# A nanobody against the helical groove of 14-3-3 eta

A lysine, with its long hydrocarbon stem and positively charged tip, stood between a tyrosine and a stretch of leucine-rich helix in this site on 14-3-3 protein eta, an adaptor that recognizes phosphorylated proteins. The binder was a nanobody, which met the site with its loops CDR1, CDR2 and CDR3. All structures and binding effects were computed rather than measured.

Target sequence: MGDREQLLQRARLAEQAERYDDMASAMKAVTELNEPLSNEDRNLLSVAYKNVVGARRSSWRVISSIEQKTMADGNEKKLEKVKAYREKIEKELETVCNDVLSLLDKFLIKNCNDFQYESKVFYLKMKGDYYRYLAEVASGEKKNSVVEASEAAYKEAFEISKEQMQPTHPIRLGLALNFSVFYYEIQNAPEQACLLAKQAFDDAIAELDTLNEDSYKDSTLIMQLLRDNLTLWTSDQQDEEAGEGN

Starting nanobody: QVQLVETGGGLVQTGGSLRLSCKASGRTYRIYAEGWFRQAPGKERDFVAKIERLLGTKTYADSVKGRFTISRDNASNMVYLLMNNLKPEDTAVYYCAAEVITLEFGDPLPELEYWGQGTQVTVSS

Backbone model:
């Protein structure tokens, strides 16, 4: 069994054992071999890093909530410790995101040819996503930089998806969903978020006959998420401090 | 969490009709589909009918096709099962169920299923 196949086997075992850091390390090593990823291998890479970064994002949200409460309570000694722990989580999150972004730029996006538009849209969406995660925790000039990078990646993916994919394609729909969330949550641009989500939803509704049986549930699930976000976001425009669905 | 409450069960004669109702309530979760299952004594819980929220797509078990109709009232957040031409073999506890989409960090998670307490339907000879 070659080195590549051993790494893939390790990734699958790590997934079954719910050891996502190990899974991500294995799939990083597979990607760095600079050989094309099959759709199955692409999904393993995506699942691994989604879980690794997701754990850090969840922890960050918990510690940030504790930080806000601690500030309200006026406990200055505890607040110093809570801030230090939040910063530790932020550094871990940044490391994970930068690992993914490096793999995308050096191997995955770089190696897509003109006919691999589905993979290219997938990877560019992923680039937008991981810059968005950086933007969630960044401040100042660093935030401006990652926000700009996130938007650029999403826009490029969006243009390709509109030219090359049917409006009911789950990757195109998922891109529209995440790009609309970027406008709503990161750019504080609810009108642009709603417009993008509504257009993606309406385009898919107009071409329902293009739904593929193999992806029907994935596509209709994302379409429902787009509609649900629109409903939530239009009611929240009256209350600018209301929480966001997603 | 989603709460489901069934009403409309009871005793009915063979050939009769009955309408079950299911009211969904709750917060933070998104319902993808609602449906009905039934369980006769000593048997497994069987699928009866489902309606998807987005497109209104309806699916029926073969044993009830043509006799049962599922419908949804969007305004009242109610799902109905109209059961016509009832037979003794339709006797069962009928459960309302919902498939719910959950999101974590803006990404979909595996669907969760929620169930009502059930309502008894008895079809007499």
């Amino acid at each position: 069994m070659g080195d590549r196949e051993q790494l893939l086997q390790r990734a699958r075992l790590a997934e079954q054992a719910e050891r996502y850091d190990d899974m991500a390390s294995a799939m990083k090593a597979v990607t760095e071999l600079n050989e094309p990823l099959s759709n199955e291998d692409r999904n393993l890479l995506s699942v691994a890093y989604k879980n690794v970064v997701g754990a850090r994002r969840s922890s960050w949200r918990v510690i940030s909530s504790i930080e806000q409460k601690t500030m309200a309570d006026g406990n200055e000694k505890k607040l110093e410790k809570v801030k230090a722990y939040r910063e530790k989580i932020e550094k871990e999150l940044e490391t994970v995101c930068n690992d993914v972004l490096s793999l995308l730029d050096k191997f995955l996006i770089k190696n897509c040819n003109d006919f691999q538009y589905e993979s290219k849209v997938f990877y560019l969406k992923m680039k937008g996503d991981y810059y968005r995660y950086l933007a969630e925790v960044a401040s100042g000039e660093k935030k401006n930089s990652v926000v700009e990078a996130s938007e650029a990646a999403y826009k490029e993916a969006f243009e390709i998806s509109k030219e090359q994919m049917q409006p009911t394609h789950p990757i195109r729909l998922g891109l529209a969903l995440n790009f609309s969330v970027f406008y709503y949550e990161i750019q504080n641009a609810p009108e642009q978020a709603c417009l993008l989500a509504k257009q993606a939803f309406d385009d898919a509704i107009a071409e329902l006959d293009t739904l593929n049986e193999d992806s029907y549930k994935d596509s209709t699930l994302i379409m429902q998420l787009l509609r649900d976000n629109l409903t939530l976001w239009t009611s929240d425009q009256q209350d600018e401090e209301a929480g966001e669905g997603n | 969490q989603v709460q489901l409450v069934e009403t409309g069960g009871g005793l009915v004669q063979t050939g009769g009709s009955l309408r079950l109702s299911c009211k969904a309530s709750g917060r933070t979760y998104r319902i993808y589909a609602e449906g009905w299952f039934r369980q006769a004594p000593g048997k497994e819980r069987d699928f009866v009918a489902k309606i998807e929220r987005l497109l209104g797509t309806k699916t029926y078990a073969d044993s009830v096709k043509g006799r049962f109709t599922i419908s949804r009232d969007n305004a009242s957040n109610m799902v109905y099962l109209l059961m016509n031409n009832l037979k003794p073999e339709d006797t069962a506890v009928y459960y309302c169920a919902a498939e719910v989409i959950t999101l974590e960090f803006g990404d979909p998670l595996p669907e969760l299923e929620y169930w009502g307490q059930g309502t008894q339907v008895t079809v007499s000879s």

Residues were numbered sequentially along each chain, without an antibody numbering scheme. In the starting model that lysine, target Lys217, met binder Tyr32 and Glu99. CDR1 also reached target Gln224 and Asp228, CDR2 covered target Tyr216 and a nearby hydrophobic patch, and CDR3 stretched from target Leu225 across to Lys50 and Arg61. Each mutant was built on the best design so far, called the current lead, and compared with it.

## The CDR3 and CDR2 contact surface

In comparison to the starting design, the binder carrying Glu99Asp showed a large loss of predicted affinity. Glu99 in CDR3 had formed a salt bridge with target Lys217, whereas the mutant could not be placed reliably on the target. Aspartate keeps the negative charge but is one methylene shorter, so the likely problem was reach.

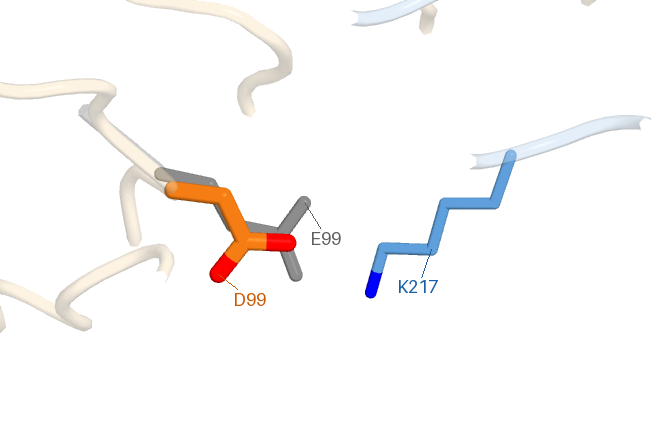
Glu99Asp is shown with the old side chain in gray, the new one in orange and target Lys217 in blue. Here and below, any dashes link polar atoms that lie close in one sampled model; some don't hold up in repeat predictions, and the text doesn't count them.

The Pro108Ser substitution reduced predicted affinity. The proline ring in CDR3 had rested against target Leu225, and serine found no lasting partner. The binder shifted, losing the hydrogen bond from its Thr57 to target Tyr216 and the contacts of its Leu103 and Phe105 with target Leu225 and Arg61. Binder Glu104 gained contact with target Lys50 and a salt bridge to target Arg57, evidently too little to compensate. Proline may have supplied both a nonpolar surface and a restraint on the loop.

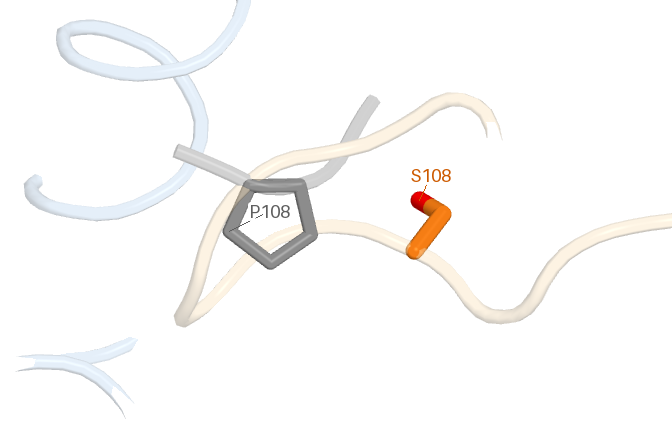
Pro108Ser is shown with the old binder laid onto the new pose.

Leu54Asp + Glu99Arg, applied to this binder, yielded a much looser binder in the model, with no trustworthy bound arrangement. Leu54 in CDR2 had nestled among target Phe201, Thr220, Met223 and Arg227, where burying a carboxylate would probably be costly. Arginine at position 99 replaced the acidic partner of target Lys217 with a like charge. Either mutation could have done the damage, and this mutant did not separate them.

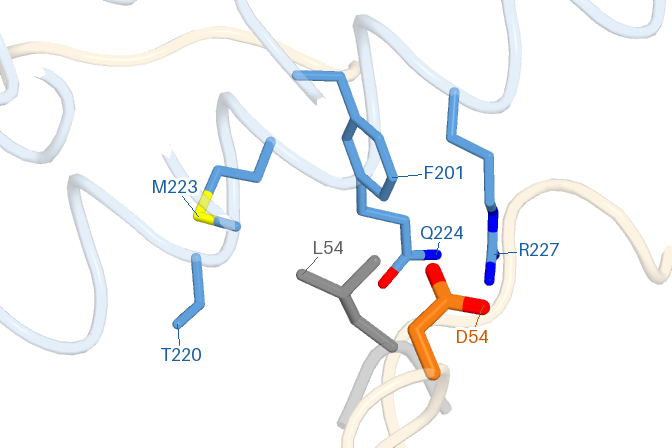
Leu54Asp is shown on the earlier design's pose, among target Phe201, Thr220, Met223, Gln224 and Arg227.

Compared with the current lead, still the starting design, the binder carrying Leu55Val showed a large loss of computed affinity. Leu55 in CDR2 had leaned on target Leu208, and with valine the model settled on no convincing complex. Valine is also hydrophobic, but it is shorter and branches next to the backbone, so it may have fallen short of Leu208 or strained the loop.

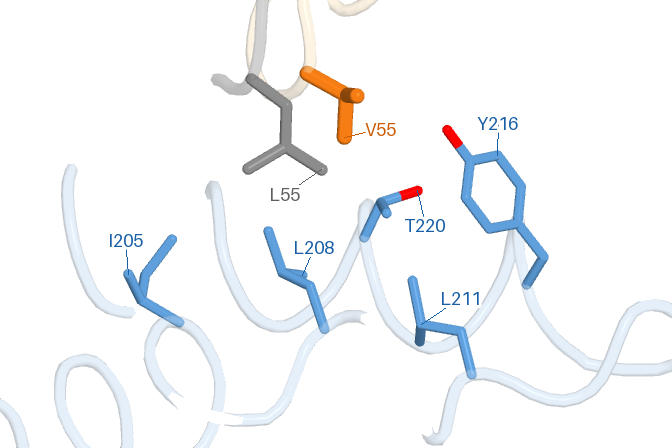
Leu55Val is shown near target Ile205, Leu208, Leu211, Tyr216 and Thr220.

The Glu52Ile + Phe105Glu substitutions sharply reduced predicted affinity. Glu52 in CDR2 had lain against target Tyr216 and hydrogen-bonded to it, while Phe105 in CDR3 had contacted target Arg61. Isoleucine cannot make that side-chain hydrogen bond, and glutamate, although complementary to arginine in charge, lacks a broad aromatic face. The mutant's placement was too uncertain to reveal new contacts, and neither mutation could be blamed alone.

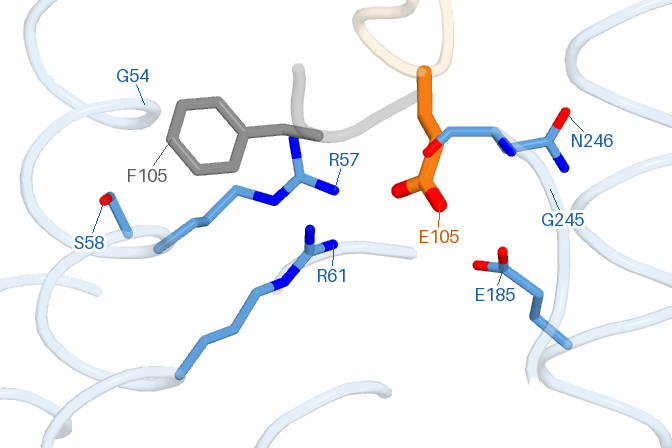
Phe105Glu is shown on the earlier design's pose, with target residues including Gly54, Arg57, Ser58 and Arg61.

Leu109Val, applied to the starting design, yielded a binder predicted to be tighter, which became the current lead. Neither leucine nor valine at this CDR3 position made a persistent contact with the target. The pose shifted, however, and binder Phe105 moved from target Arg61 to Ala55. An indirect effect on loop shape was plausible, but the contacts alone did not explain the gain.

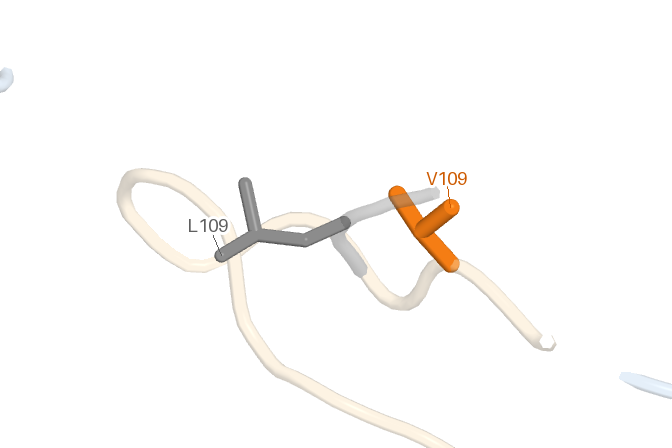
Leu109Val is shown with no target residue close enough to be drawn.

## CDR1 and the surface around target Gln224 and Asp228

In comparison to the current lead, the binder carrying Arg30Asn showed a loss of predicted affinity. Binder Arg30 had formed a salt bridge with target Asp228 in the starting model, but in the Val109 lead it only grazed target Gln224, as did asparagine. The binder moved again, and its Phe105 lost contact with target Ala55. The cost may have arisen there, since the local contacts offered no explanation.

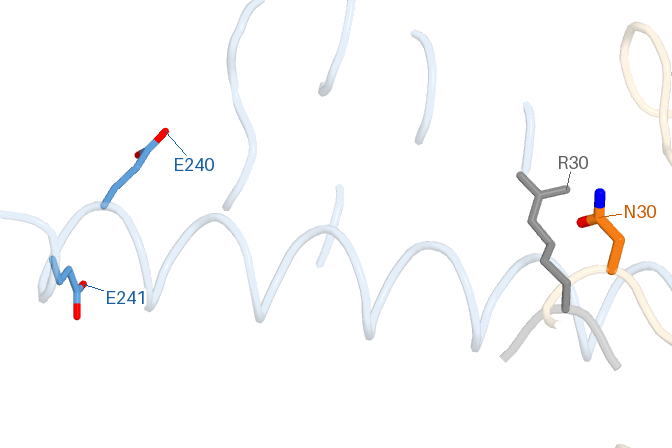
Arg30Asn is shown with target Glu240 and Glu241.

The Tyr29Ser substitution was about neutral with respect to modelled affinity and was not kept. Binder Tyr29 had only brushed target Gln224 and Asp228, and serine retained a faint contact with Asp228. Binder Ile101 also lost its contact with target Gln224, at no evident cost. The aromatic ring had apparently contributed little.

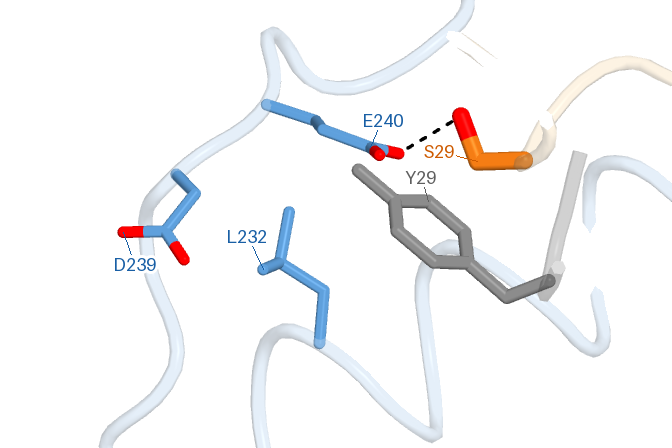
Tyr29Ser is shown with target Leu232, Asp239 and Glu240.

Arg30Ile + Arg53Tyr, applied to the current lead, yielded a binder expected to be much looser. Ile30 fitted against target Gln224 and Leu225, more closely than arginine had, while position 53 in CDR2 stayed at the fringe of target Gln224 and Arg227. The pose shifted, though, separating binder Ile101 from target Gln224 and Leu225, and binder Phe105 from target Ala55. Ile30 may have taken surface that CDR3 had been using, although a cost from Tyr53 could not be excluded.

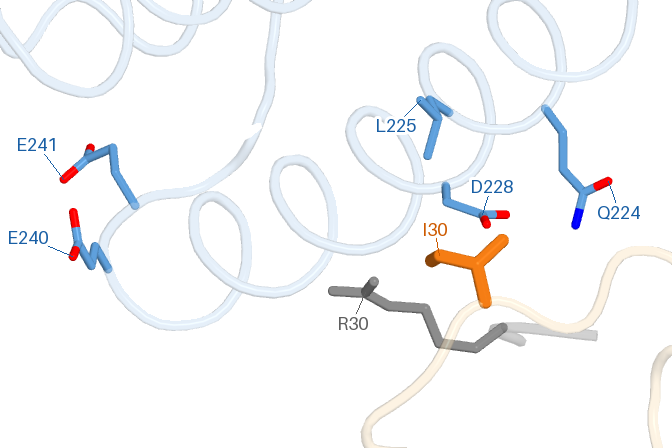
Arg30Ile is shown with target Gln224, Leu225, Asp228, Glu240 and Glu241.

Relative to the current lead, the binder carrying Tyr29Leu + Thr57Lys showed a gain in predicted affinity, and both mutations were carried forward alongside Val109. Where tyrosine had made only glancing contact, Leu29 settled against target Asp228, Thr231 and Leu232. In CDR2, Lys57 lay along target Tyr216 in place of threonine's hydrogen bond. A better fit of the branched aliphatic side chain to the helix was an attractive explanation, but the gain belonged to the pair.

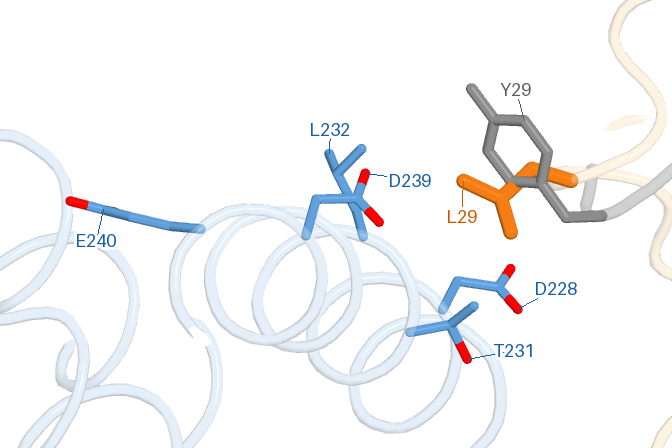
Tyr29Leu is shown with target Asp228, Thr231, Leu232, Asp239 and Glu240.

## Target Tyr216, Lys217 and the surrounding groove

The Glu52Trp + Asp107Trp substitutions reduced computed affinity. Asp107 in CDR3 had touched target Lys50, and tryptophan extended this contact to target Gly54, Arg57 and Glu244, with a hydrogen bond to the last. Binder Arg27 gained a salt bridge with target Glu240, binder Leu54 reached target Gln224, and the binder's own Lys50 no longer sat close to the like charge of target Lys217. Against all this, Trp52 scarcely met target Tyr216 and lost glutamate's hydrogen bond. That loss may have outweighed the added contacts, although neither mutation was tested alone.

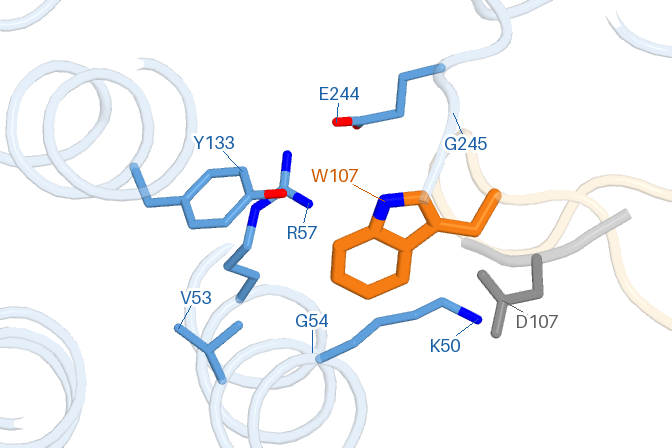
Asp107Trp is shown with the old binder laid onto the new pose, near target residues including Lys50, Gly54, Arg57 and Glu244.

Arg30Trp + Lys57Thr yielded a binder predicted to be about equivalent to the current lead, which was retained. In that lead, binder Arg30 touched target Leu225, formed a salt bridge with Asp228 and hydrogen-bonded to Asn229. Tryptophan covered Leu225 and Asp228 without those polar bonds, while the restored Thr57 regained its hydrogen bond to target Tyr216. Binder Leu54 picked up target Gln224, and binder Pro108 let go of target Leu221. The mutations may each have been harmless, or their effects may have cancelled.

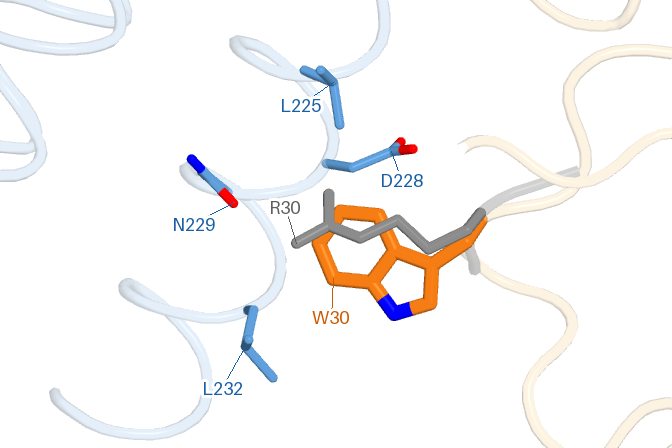
Arg30Trp is shown with target Leu225, Asp228, Asn229 and Leu232.

In comparison to the current lead, the binder carrying Glu99Arg alone showed a large loss of predicted affinity. The salt bridge to target Lys217 disappeared, arginine found no stable partner, and binder Tyr32 no longer rested on target Lys217 and Thr220. Separation of binder Lys50 from target Lys217 did not make up for this. Taken with Glu99Asp, the result suggested that this position needed both a negative charge and the length to deliver it.

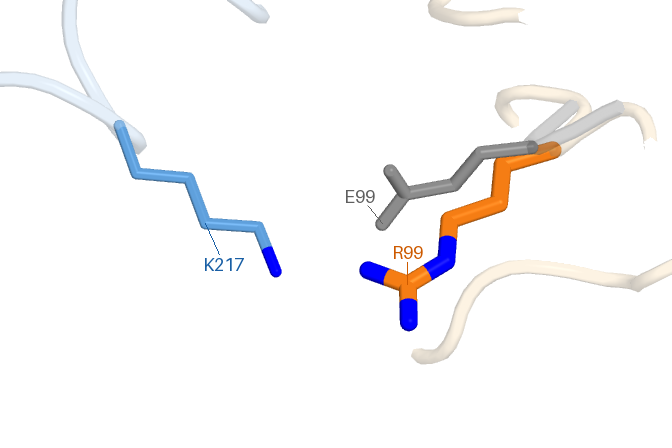
Glu99Arg is shown beside target Lys217.

The Pro110Ile substitution was roughly neutral for predicted affinity and was not adopted. Proline at this CDR3 position had made no consistent contact, whereas isoleucine reached target Lys217 and Leu221. The contacts did not explain why this brought no gain, though losing proline's rigidity might have offset the new packing.

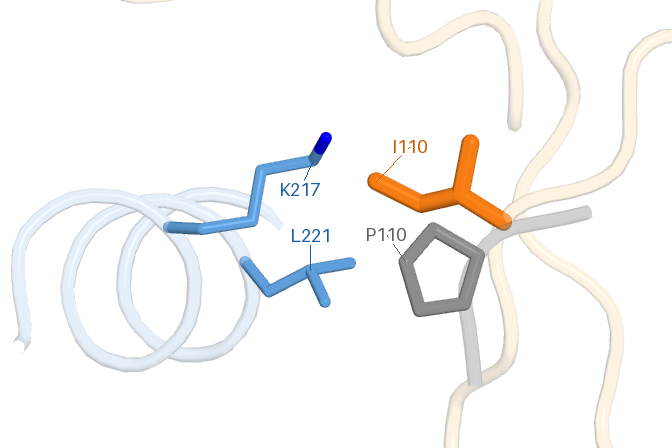
Pro110Ile is shown with target Lys217 and Leu221.

## The interface as a whole

The best design carried Tyr29Leu + Thr57Lys + Leu109Val. Its predicted binding was far better than that of the starting nanobody, and its interface was modelled with moderate confidence.

Final nanobody: QVQLVETGGGLVQTGGSLRLSCKASGRTLRIYAEGWFRQAPGKERDFVAKIERLLGKKTYADSVKGRFTISRDNASNMVYLLMNNLKPEDTAVYYCAAEVITLEFGDPVPELEYWGQGTQVTVSS

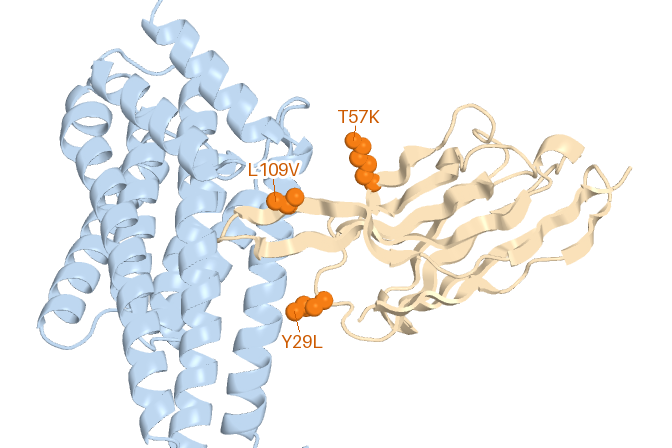
The final complex is shown with the target in pale blue, the binder in pale orange and the side chains changed by Tyr29Leu + Thr57Lys + Leu109Val as orange spheres.

The predictions favored a binder with glutamate at position 99 to pair with target Lys217, leucine at 55 to reach target Leu208, and proline at 108 against target Leu221 and Leu225. Evidence from paired mutations also supported a hydrogen-bonding glutamate at 52 for target Tyr216, a hydrophobic residue at 54 near target Phe201 and Met223, and leucine at 29 beside target Leu232. Binder Tyr32, Ile101, Leu103 and Phe105 supplied further packing, and valine at 109 was preferred to leucine despite making no steady contact.

There appeared to be some freedom at binder position 57 (threonine or lysine) and at 110 (proline or isoleucine). Position 30 fared best with a large side chain, arginine or possibly tryptophan. The predictions argued against shortening the side chains at 55 and 99, reversing the charge at 99, and seeking new contacts at the expense of those already made with target Tyr216 and Leu225.